User: The target is a CENP-V/GFA domain-containing protein from Gammaproteobacteria: MSETYELSCDCGHVTMTAKGEPKLSLFCHCGSCRQLYNADMLSATGWAHDNVELPDESKLFVHKMDGKDMTRYGCPRCGMTMYGVHKPGIPVIPHALFRKINGGELQDELKPTLHLFYRDRVVDVDDDLEKSQGGEAVGL

The starting binder is an antibody Fv: VH: DVQLVESGGGLVQPGGSLRLSCTVSGIPVKYINLTWVRQAPGKGLEYIGYIRYSGTTYYADSVKGRFTISKDTSKNTVYLQMNSLRAEDTAVYYCARNTLIDLTIMLWGQGTLVTVSS VL: DIQMTQSPSTLSASVGDRVTITCQSSQNLKYPYYLSWYQQKPGKAPKLLIYWASRLRSGVPSRFSGSGSGTEFTLTISSLQPDDFATYYCAGSDGSYILTFGQGTKLEIK

Backbone model:
């Protein structure tokens, strides 16, 4: 299947493309994700490098976690987060960008399948998804 | 905790068919990636095939066209259908859970023996 | 598909020795997360030791280490213990969703 997703920030300055099937779609509750994205949990997809066309890094703001292999990139003009790179180097795209191009709804093929680092959660989520206490599903 | 239990191994004649099952507990099978690996007696490990959480499958050239991986979400089970069996298919067959990121195998079942002999 | 070639096929060593097992891929592995190492004892399923070329799985003793990139990768045991006598496999992929195991290295007591 070769679905193509054309993504942009709110102001149009930054664009990127994702295509095909993501490696994963999840919620992450770890402290690093909560800090880096300034959120109670991260809601995002993970991608193979060959399945994304990421913007030139020189066009982006960069927020790197001290002592972690985690970096957040976004539009310096409108402030919208576009993607992150998480250990071991996996591109991560927030669900919100996919909702933006689909009338607010997440596409069925991109719906999350599990929670990671649920032991570190600051919100309880009452759904039927696997709630992994750590990151074993992704090798962490 | 997640567990994988293989079943369905046994003795089968050359040219025959056999279906192996990998019963998954602790997580719905629709949320995992799974690999089949075999090991002939006294030999090394051999990748057989792989099924992603989405249902997409991949096969080693040695079994392509003869083996099919499928899943049944209602029984929380992954199957390996083996057709046109040959003596060189004799092995212990393992099912194994991969990470979502890559083909790293984090969890192995205990294996089930398939013997292809006259 | 890639091929993974391990050397040596058999290694004899004594408790306390430092040993190195080499794995060579037929193609450049673009990313270290395409390479892992497994340990197997007779009659048992393999277990993961090292993944992403060099990351030690939780619970695996620190005397195990992995290194390498591109086409050459190594597993090192810094000081052999009795529990380490087993068969070791590398496994690699080039991103094609096909996993290839090396042929194995049997580590025997000298």
């Amino acid at each position: 299947m070769s679905e193509t997703y054309e993504l942009s920030c709110d102001c149009g300055h930054v664009t990127m493309t994702a295509k095909g099937e993501p490696k994963l779609s999840l919620f992450c509750h770890c402290g690093s994700c909560r800090q880096l994205y300034n959120a109670d949990m991260l809601s995002a997809t993970g991608w193979a490098h060959d399945n994304v066309e990421l913007p030139d890094e020189s066009k982006l703001f960069v927020h790197k976690m001290d002592g972690k292999d985690m970096t957040r990139y976004g539009c310096p003009r409108c402030g919208m987060t576009m993607y992150g790179v998480h250990k071991p180097g996996i591109p991560v795209i927030p669900h919100a960008l996919f909702r933006k191009i689909n009338g607010g709804e997440l596409q069925d093929e991109l719906k999350p399948t599990l929670h990671l680092f649920y032991r570190d959660r600051v919100v309880d989520v009452d759904d039927d998804l696997e709630k992994s206490q750590g990151g074993e599903a992704v090798g962490l | 905790d997640v567990q994988l239990v293989e079943s369905g191994g046994g003795l089968v004649q050359p040219g025959g068919s056999l279906r192996l099952s990998c019963t998954v507990s602790g997580i719905p099978v629709k949320y995992i990636n799974l690999t089949w690996v075999r090991q002939a007696p006294g030999k090394g490990l051999e990748y057989i095939g792989y099924i992603r959480y989405s249902g997409t499958t991949y096969y080693a050239d040695s079994v392509k066209g003869r083996f099919t991986i499928s899943k049944d979400t209602s029984k929380n089970t992954v199957y390996l259908q083996m057709n046109s069996l040959r003596a060189e298919d004799t092995a212990v067959y393992y099912c194994a859970r991969n990470t979502l990121i890559d083909l790293t195998i984090m969890l192995w079942g205990q294996g089930t023996l398939v013997t292809v002999s006259s | 598909d890639i091929q993974m070639t391990q050397s040596p096929s058999t290694l004899s060593a004594s408790v306390g020795d430092r040993v190195t097992i080499t794995c060579q891929s037929s193609q450049n592995l673009k990313y270290p997360y395409y390479l892992s190492w497994y340990q197997q004892k007779p009659g048992k399923a393999p277990k993961l030791l090292i993944y992403w070329a060099s990351r030690l799985r939780s619970g695996v003793p620190s005397r195990f280490s992995g290194s390498g990139s591109g086409t050459e990768f190594t597993l090192t045991i810094s000081s052999l213990q009795p529990d380490d006598f087993a068969t070791y496999y590398c496994a690699g992929s080039d991103g094609s969703y096909i996993l290839t195991f090396g042929q194995g290295t049997k580590l025997e007591i000298k």

Where does it sit?

Advisor: Its heavy-chain loops meet the target around Glu21 to Leu24, Thr113, Leu114 and Glu130. The light chain reaches His49 and the C-terminal tail, and both chains contact Pro88. Binder residues carry H: or L:, numbered sequentially along each chain; target residues have no prefix. The structures are models, so every effect on binding is a prediction, not a measurement. Each variant is compared with the template, the best design so far.

User: Does H:p.Pro28Lys confer improved recognition of the target?

Advisor: Yes, predicted recognition improves, and this becomes the template. In CDR-H1, proline makes no lasting contact, whereas lysine just reaches target Asp128. A flexible, positive side chain plausibly suits this acidic loop.

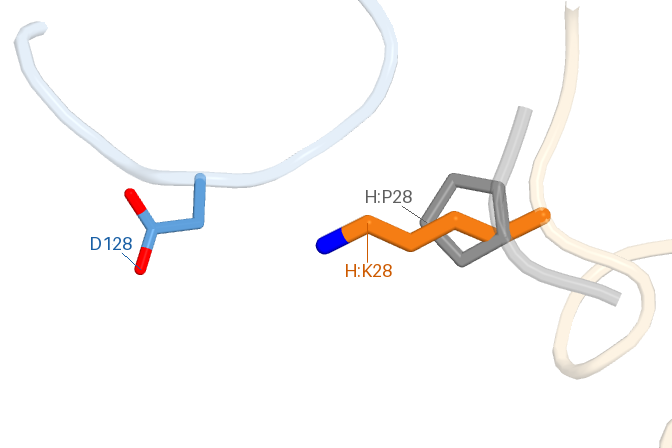
H:p.Pro28Lys beside target Asp128, with the old side chain gray, the new one orange and target residues blue. In every panel, a dashed line is a polar contact in that particular model; the text counts only contacts that most of the models share.

User: Rank H:p.Arg52Gln/H:p.Tyr53Phe against the template: which binds more strongly?

Advisor: The template, by a wide predicted margin. In CDR-H2, H:Arg52 forms a salt bridge with Glu21, and both original residues hydrogen-bond to the Pro22 backbone. Glutamine lacks the charge and phenylalanine the hydroxyl. Either loss could matter, but the variant has no reliable placement to inspect.

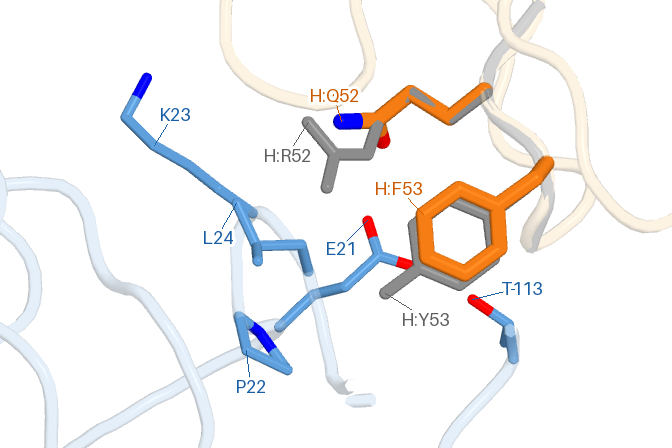
H:p.Arg52Gln/H:p.Tyr53Phe laid onto the earlier pose, near target Glu21 to Leu24 and Thr113.

User: Would ordering H:p.Thr56Asn/L:p.Tyr31Leu give me a better binder?

Advisor: No, expect a much worse one. H:56 in CDR-H2 only grazes Glu21 either way. In CDR-L1, L:Tyr31 rests against His49 and leucine does not, making lost ring packing the likelier, though unisolated, cause.

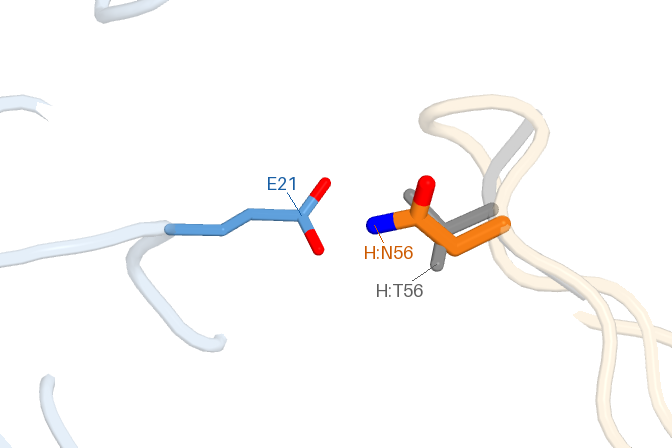
H:p.Thr56Asn next to target Glu21.

User: Does the H:p.Ile101Pro variant bind more tightly than the template?

Advisor: No, far less tightly in the prediction, and its position on the target is uncertain. H:Ile101 in CDR-H3 nestles against Leu24, Pro88 and Val138 while its backbone hydrogen-bonds to Lys23. Proline has no amide hydrogen and restricts the backbone, so it probably disturbs both the bonding and the fit.

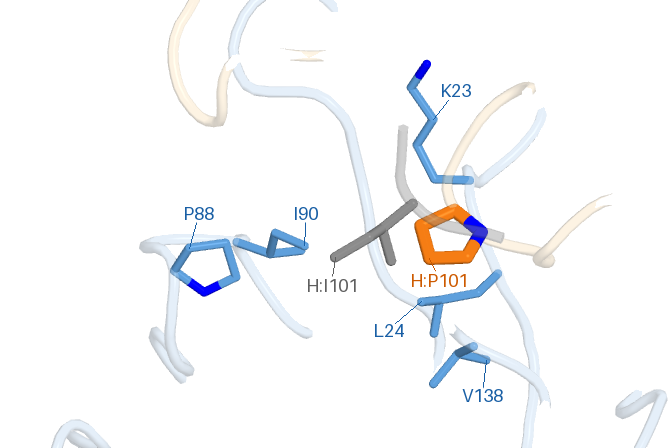
H:p.Ile101Pro among target Lys23, Leu24, Pro88, Ile90 and Val138.

User: Quick question: does L:p.Leu35Phe make it bind better?

Advisor: No, predicted binding stays about the same, and the template stands. Neither side chain at this CDR-L1 position holds a target contact. Elsewhere, L:Arg55 stops leaning on Leu140, at no evident cost.

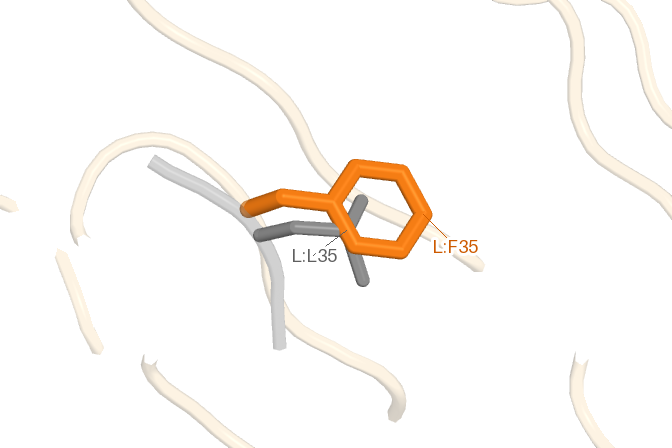
L:p.Leu35Phe, with no target residue near enough to draw.

User: Does H:p.Tyr31Gly/L:p.Pro32Ser improve recognition?

Advisor: Yes, modelled recognition improves, and both substitutions enter the template. In CDR-H1, tyrosine lies against Thr113 and Leu129, while glycine merely skims Thr113. However, H:Lys28 gains a hydrogen bond to the Asp128 backbone, and H:Tyr53 gains packing with Lys23 and Leu24. Removing bulk may let the neighbors settle closer, outweighing L:Arg55's lost contacts with Gly139 and Leu140. L:32 stays clear of the target but could contribute through loop shape.

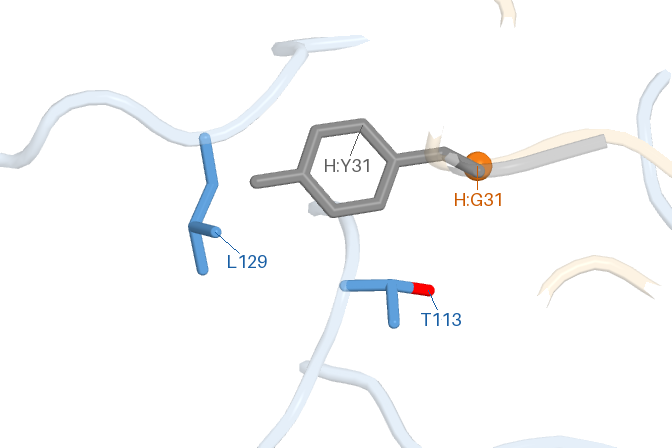
H:p.Tyr31Gly beside target Thr113 and Leu129.

User: How does H:p.Gly31Ala/L:p.Lys30Arg rank against the template?

Advisor: The variant is predicted to be stronger and becomes the template. Alanine's methyl group meets Leu114 and Glu130, apparently filling space that glycine leaves empty. In CDR-L1, arginine preserves lysine's salt bridge with Asp50. The new packing is the visible gain, though this pair alone cannot assign credit.

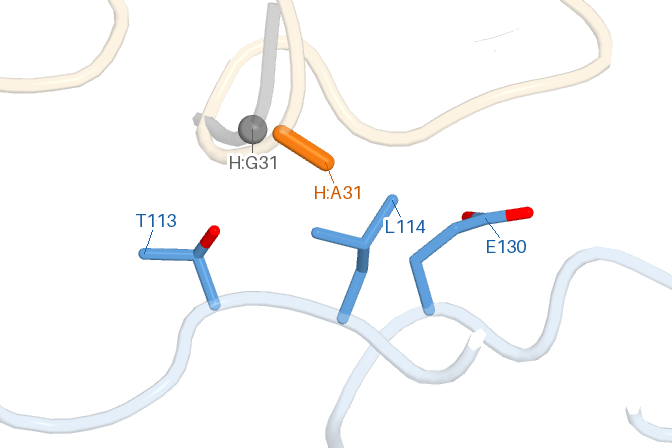
H:p.Gly31Ala with target Thr113, Leu114 and Glu130.

User: Would H:p.Lys28Arg/L:p.Arg30His give me a better binder?

Advisor: No, a worse one is expected. H:Arg28 keeps the hydrogen bond from its backbone to Glu130, but loses lysine's packing there and its bond to Asp128, so charge alone seems insufficient. Histidine at L:30, shorter and mostly neutral, gives up the Asp50 salt bridge.

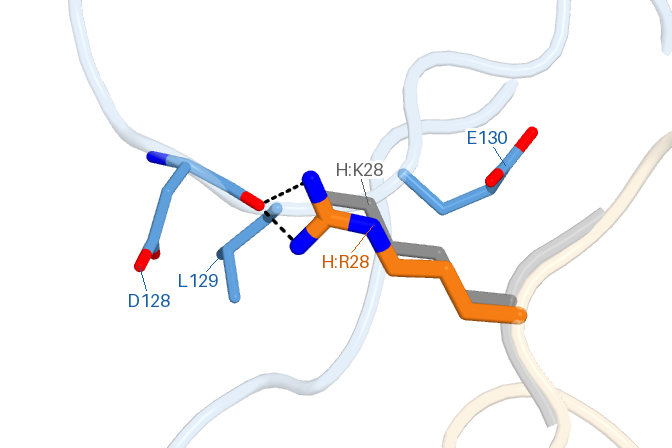
H:p.Lys28Arg along target Asp128, Leu129 and Glu130.

User: Does L:p.Tyr51Thr/L:p.Arg55Leu bind more tightly than the template?

Advisor: No, less tightly in the model. The framework residue L:Tyr51 lies against Gly139 and hydrogen-bonds to its backbone; threonine does neither. Leucine at L:55 in CDR-L2 removes a positive charge near Lys87, but only brushes Gly139. That relief, plus new contacts from H:Met106 to Glu136 and L:Arg57 to Gly139, apparently fails to compensate.

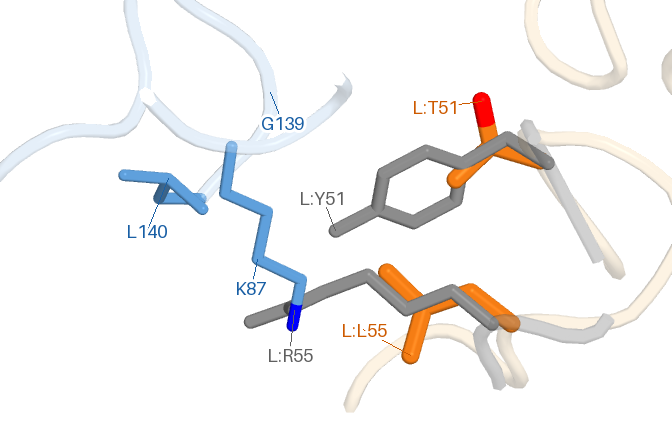
L:p.Tyr51Thr/L:p.Arg55Leu near target Lys87, Gly139 and Leu140.

User: Does H:p.Lys28His/L:p.Trp52Leu help binding?

Advisor: No, predicted binding drops sharply. Histidine touches Leu129 and Glu130 but loses the Asp128 bond. In CDR-L2, L:Trp52 spans Pro88, Gly139 and Leu140, while leucine holds none of them, and L:Tyr33 also leaves Pro88. Losing the broad ring probably hurts, although the two effects are not separated.

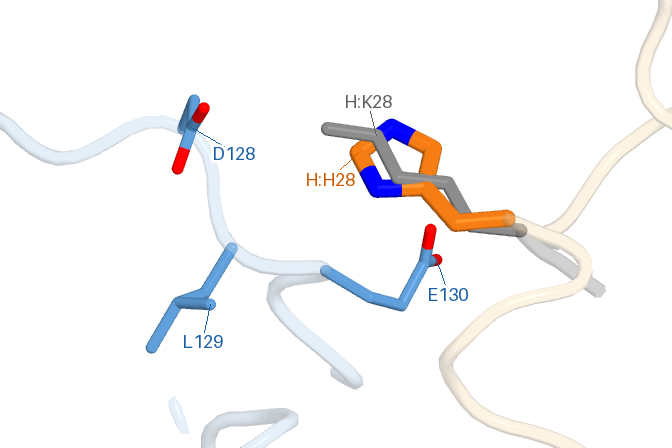
H:p.Lys28His facing target Asp128, Leu129 and Glu130.

User: Does H:p.Lys28Asn/H:p.Ile101Phe confer improved recognition?

Advisor: No, predicted recognition worsens greatly. Asparagine retains only its backbone bond to Glu130. Phenylalanine keeps Ile90, but trades Pro88, Val138 and the Lys23 hydrogen bond for packing against Lys23, Leu24, Trp47 and Ala48. H:Arg52 and L:Tyr97 gain contacts with Lys23, and L:Tyr33 with His49, yet H:Tyr53 loses its hold on Pro22 to Leu24. The larger ring may be forcing a poorer arrangement.

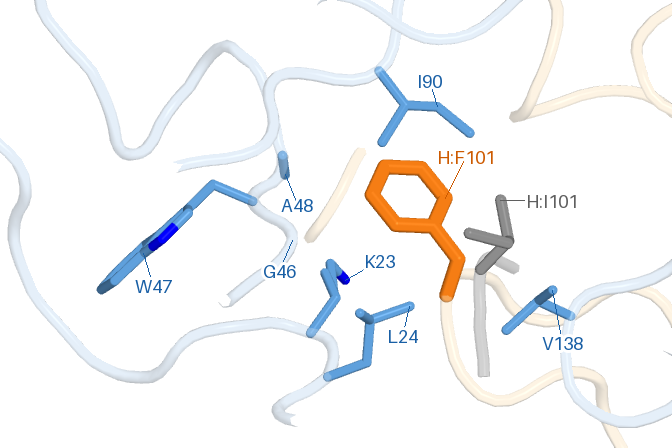
H:p.Ile101Phe amid target Lys23, Leu24, Gly46 to Ala48, Ile90 and Val138.

User: Which is stronger, H:p.Lys30Leu/H:p.Leu100Ile or the template?

Advisor: The template is predicted to be far stronger, and the variant finds no convincing pose. H:Lys30 in CDR-H1 scarcely contacts Thr113. H:Leu100 in CDR-H3 fits against Leu24 and Leu114 and makes a backbone-to-backbone hydrogen bond with Ala137. Isoleucine branches nearer the backbone and might spoil that fit, though the H:30 substitution could contribute.

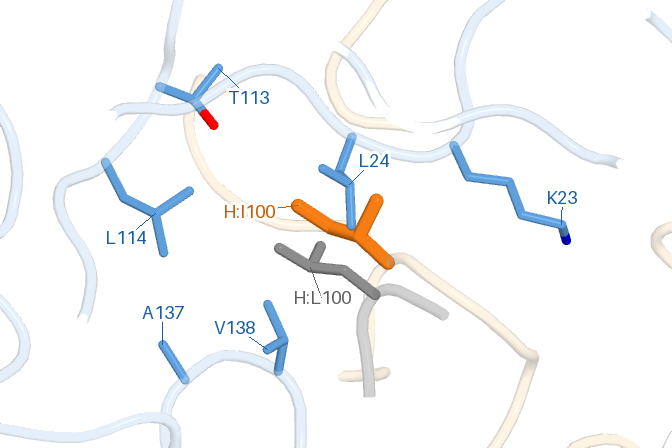
H:p.Leu100Ile among target Lys23, Leu24, Thr113, Leu114, Ala137 and Val138.

User: Would ordering H:p.Thr56Arg/H:p.Leu100Tyr get me a better binder?

Advisor: No, a far worse one by prediction, again without a trustworthy pose. H:Thr56 hydrogen-bonds to Glu21 in the current template, and arginine may be too long to replace it. Tyrosine may overfill the space between Leu24 and Leu114. Both failures involving H:100 suggest a need for leucine's shape, but neither isolates it.

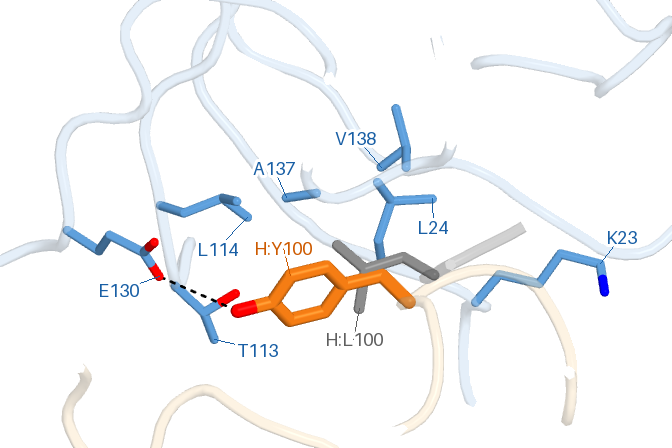
H:p.Leu100Tyr with target Lys23, Leu24, Thr113, Leu114, Glu130, Ala137 and Val138.

User: Does H:p.Gly26Ser/H:p.Arg52Tyr bind more tightly?

Advisor: No, it is modelled to bind much less tightly. H:26 in CDR-H1 just skirts Glu130 in both forms. Tyrosine at H:52 lies against Glu21 and Lys23 but loses the salt bridge and the Pro22 hydrogen bond. As with glutamine, the missing charge is a likely culprit.

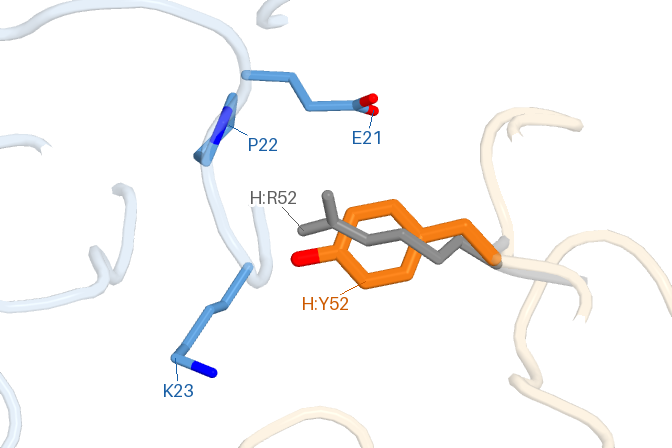
H:p.Arg52Tyr beside target Glu21, Pro22 and Lys23.

User: Does H:p.Ala31Gln/L:p.Tyr31Thr make it bind better?

Advisor: No, predicted binding falls steeply, and the model cannot place the variant with confidence. Glutamine may crowd the spot alanine occupies by Leu114 and Glu130, while threonine removes the ring that meets His49. Either could be responsible.

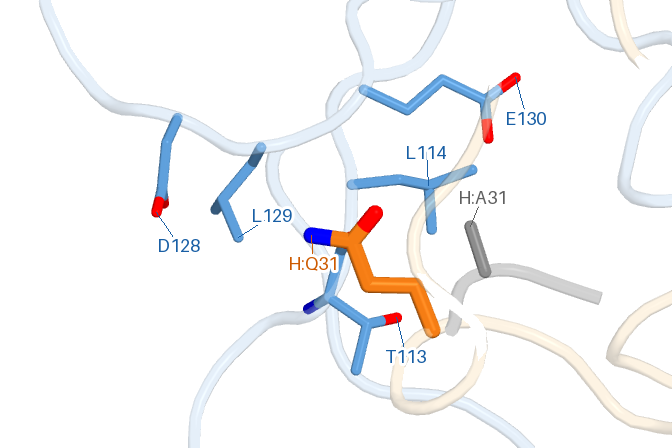
H:p.Ala31Gln near target Thr113, Leu114 and Asp128 to Glu130.

User: Does H:p.Lys28Val/H:p.Thr56Pro improve recognition?

Advisor: No, computed recognition is much worse. Valine keeps both Glu130 contacts but drops the Asp128 bond. Proline loses threonine's hydrogen bond to Glu21 and may distort CDR-H2, since H:Tyr53 also releases Pro22. New packing between H:Leu100 and Ala137 does not appear to offset this.

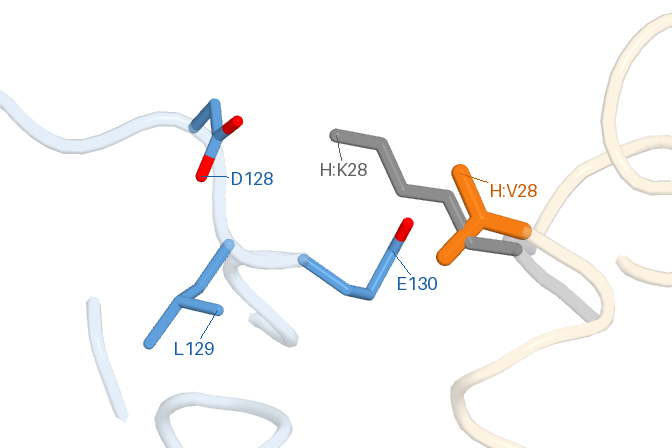
H:p.Lys28Val alongside target Asp128, Leu129 and Glu130.

User: Rank H:p.Ala31Gly against the template.

Advisor: The template is predicted to bind more strongly. Glycine loses the packing with Leu114 and Glu130 and makes no stable contact in its place. This single reversal shows that alanine itself contributes, probably through its methyl group.

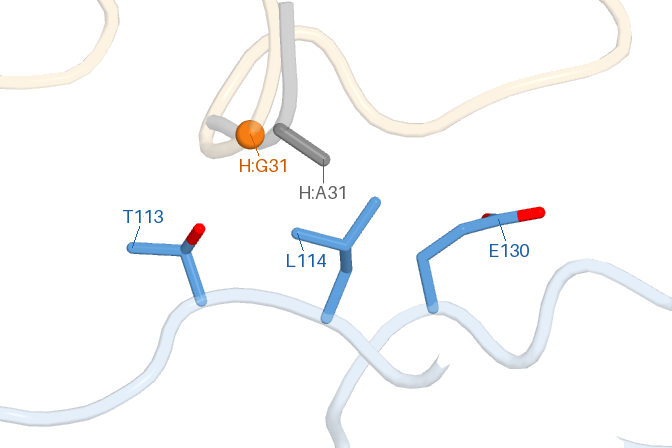
H:p.Ala31Gly by target Thr113, Leu114 and Glu130.

User: Which design is best overall?

Advisor: The template carrying H:p.Pro28Lys/H:p.Tyr31Ala/L:p.Lys30Arg/L:p.Pro32Ser. It has a confidently modelled interface and is predicted to bind far better than the start.

Its sequence is: VH: DVQLVESGGGLVQPGGSLRLSCTVSGIKVKAINLTWVRQAPGKGLEYIGYIRYSGTTYYADSVKGRFTISKDTSKNTVYLQMNSLRAEDTAVYYCARNTLIDLTIMLWGQGTLVTVSS VL: DIQMTQSPSTLSASVGDRVTITCQSSQNLRYSYYLSWYQQKPGKAPKLLIYWASRLRSGVPSRFSGSGSGTEFTLTISSLQPDDFATYYCAGSDGSYILTFGQGTKLEIK

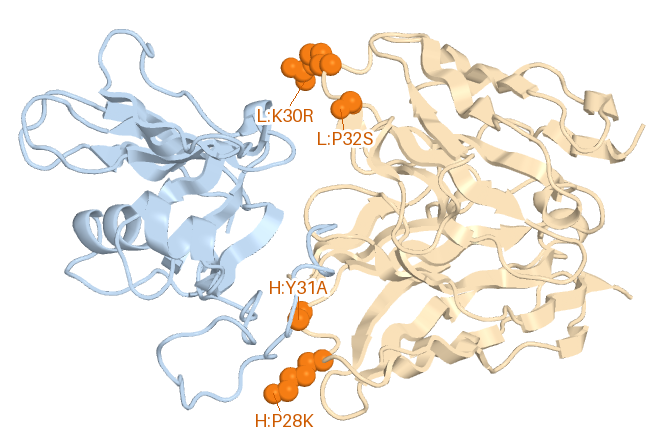
The whole final complex, with the target pale blue, the binder pale orange and side chains that differ from the start as orange spheres.

User: What does this target want from a binder?

Advisor: The predictions favor a closely fitted aliphatic center: H:Leu100 against Leu24 and Leu114, and H:Ile101 against Pro88, Ile90 and Val138, both also hydrogen-bonding through their backbones.

Around it, they favor positive side chains facing acidic patches: H:Arg52 at Glu21, H:Lys28 at Asp128 and Glu130, and arginine or lysine at L:30 for Asp50. Hydroxyls at H:53, H:54 and H:56 suit Glu21 and the Pro22 backbone, while H:31 prefers a small alanine. The light chain supplies aromatic surfaces, with L:Tyr31 on His49, L:Tyr33 and L:Trp52 on Pro88, and L:Tyr51 and L:Trp52 on the tail.

The clearest things to avoid are proline at H:101 and trimming H:31 to glycine. The predictions also discourage reshaping or enlarging H:100 and H:101, replacing H:Lys28, removing the salt bridges and shrinking the light-chain rings, though that advice rests largely on paired substitutions.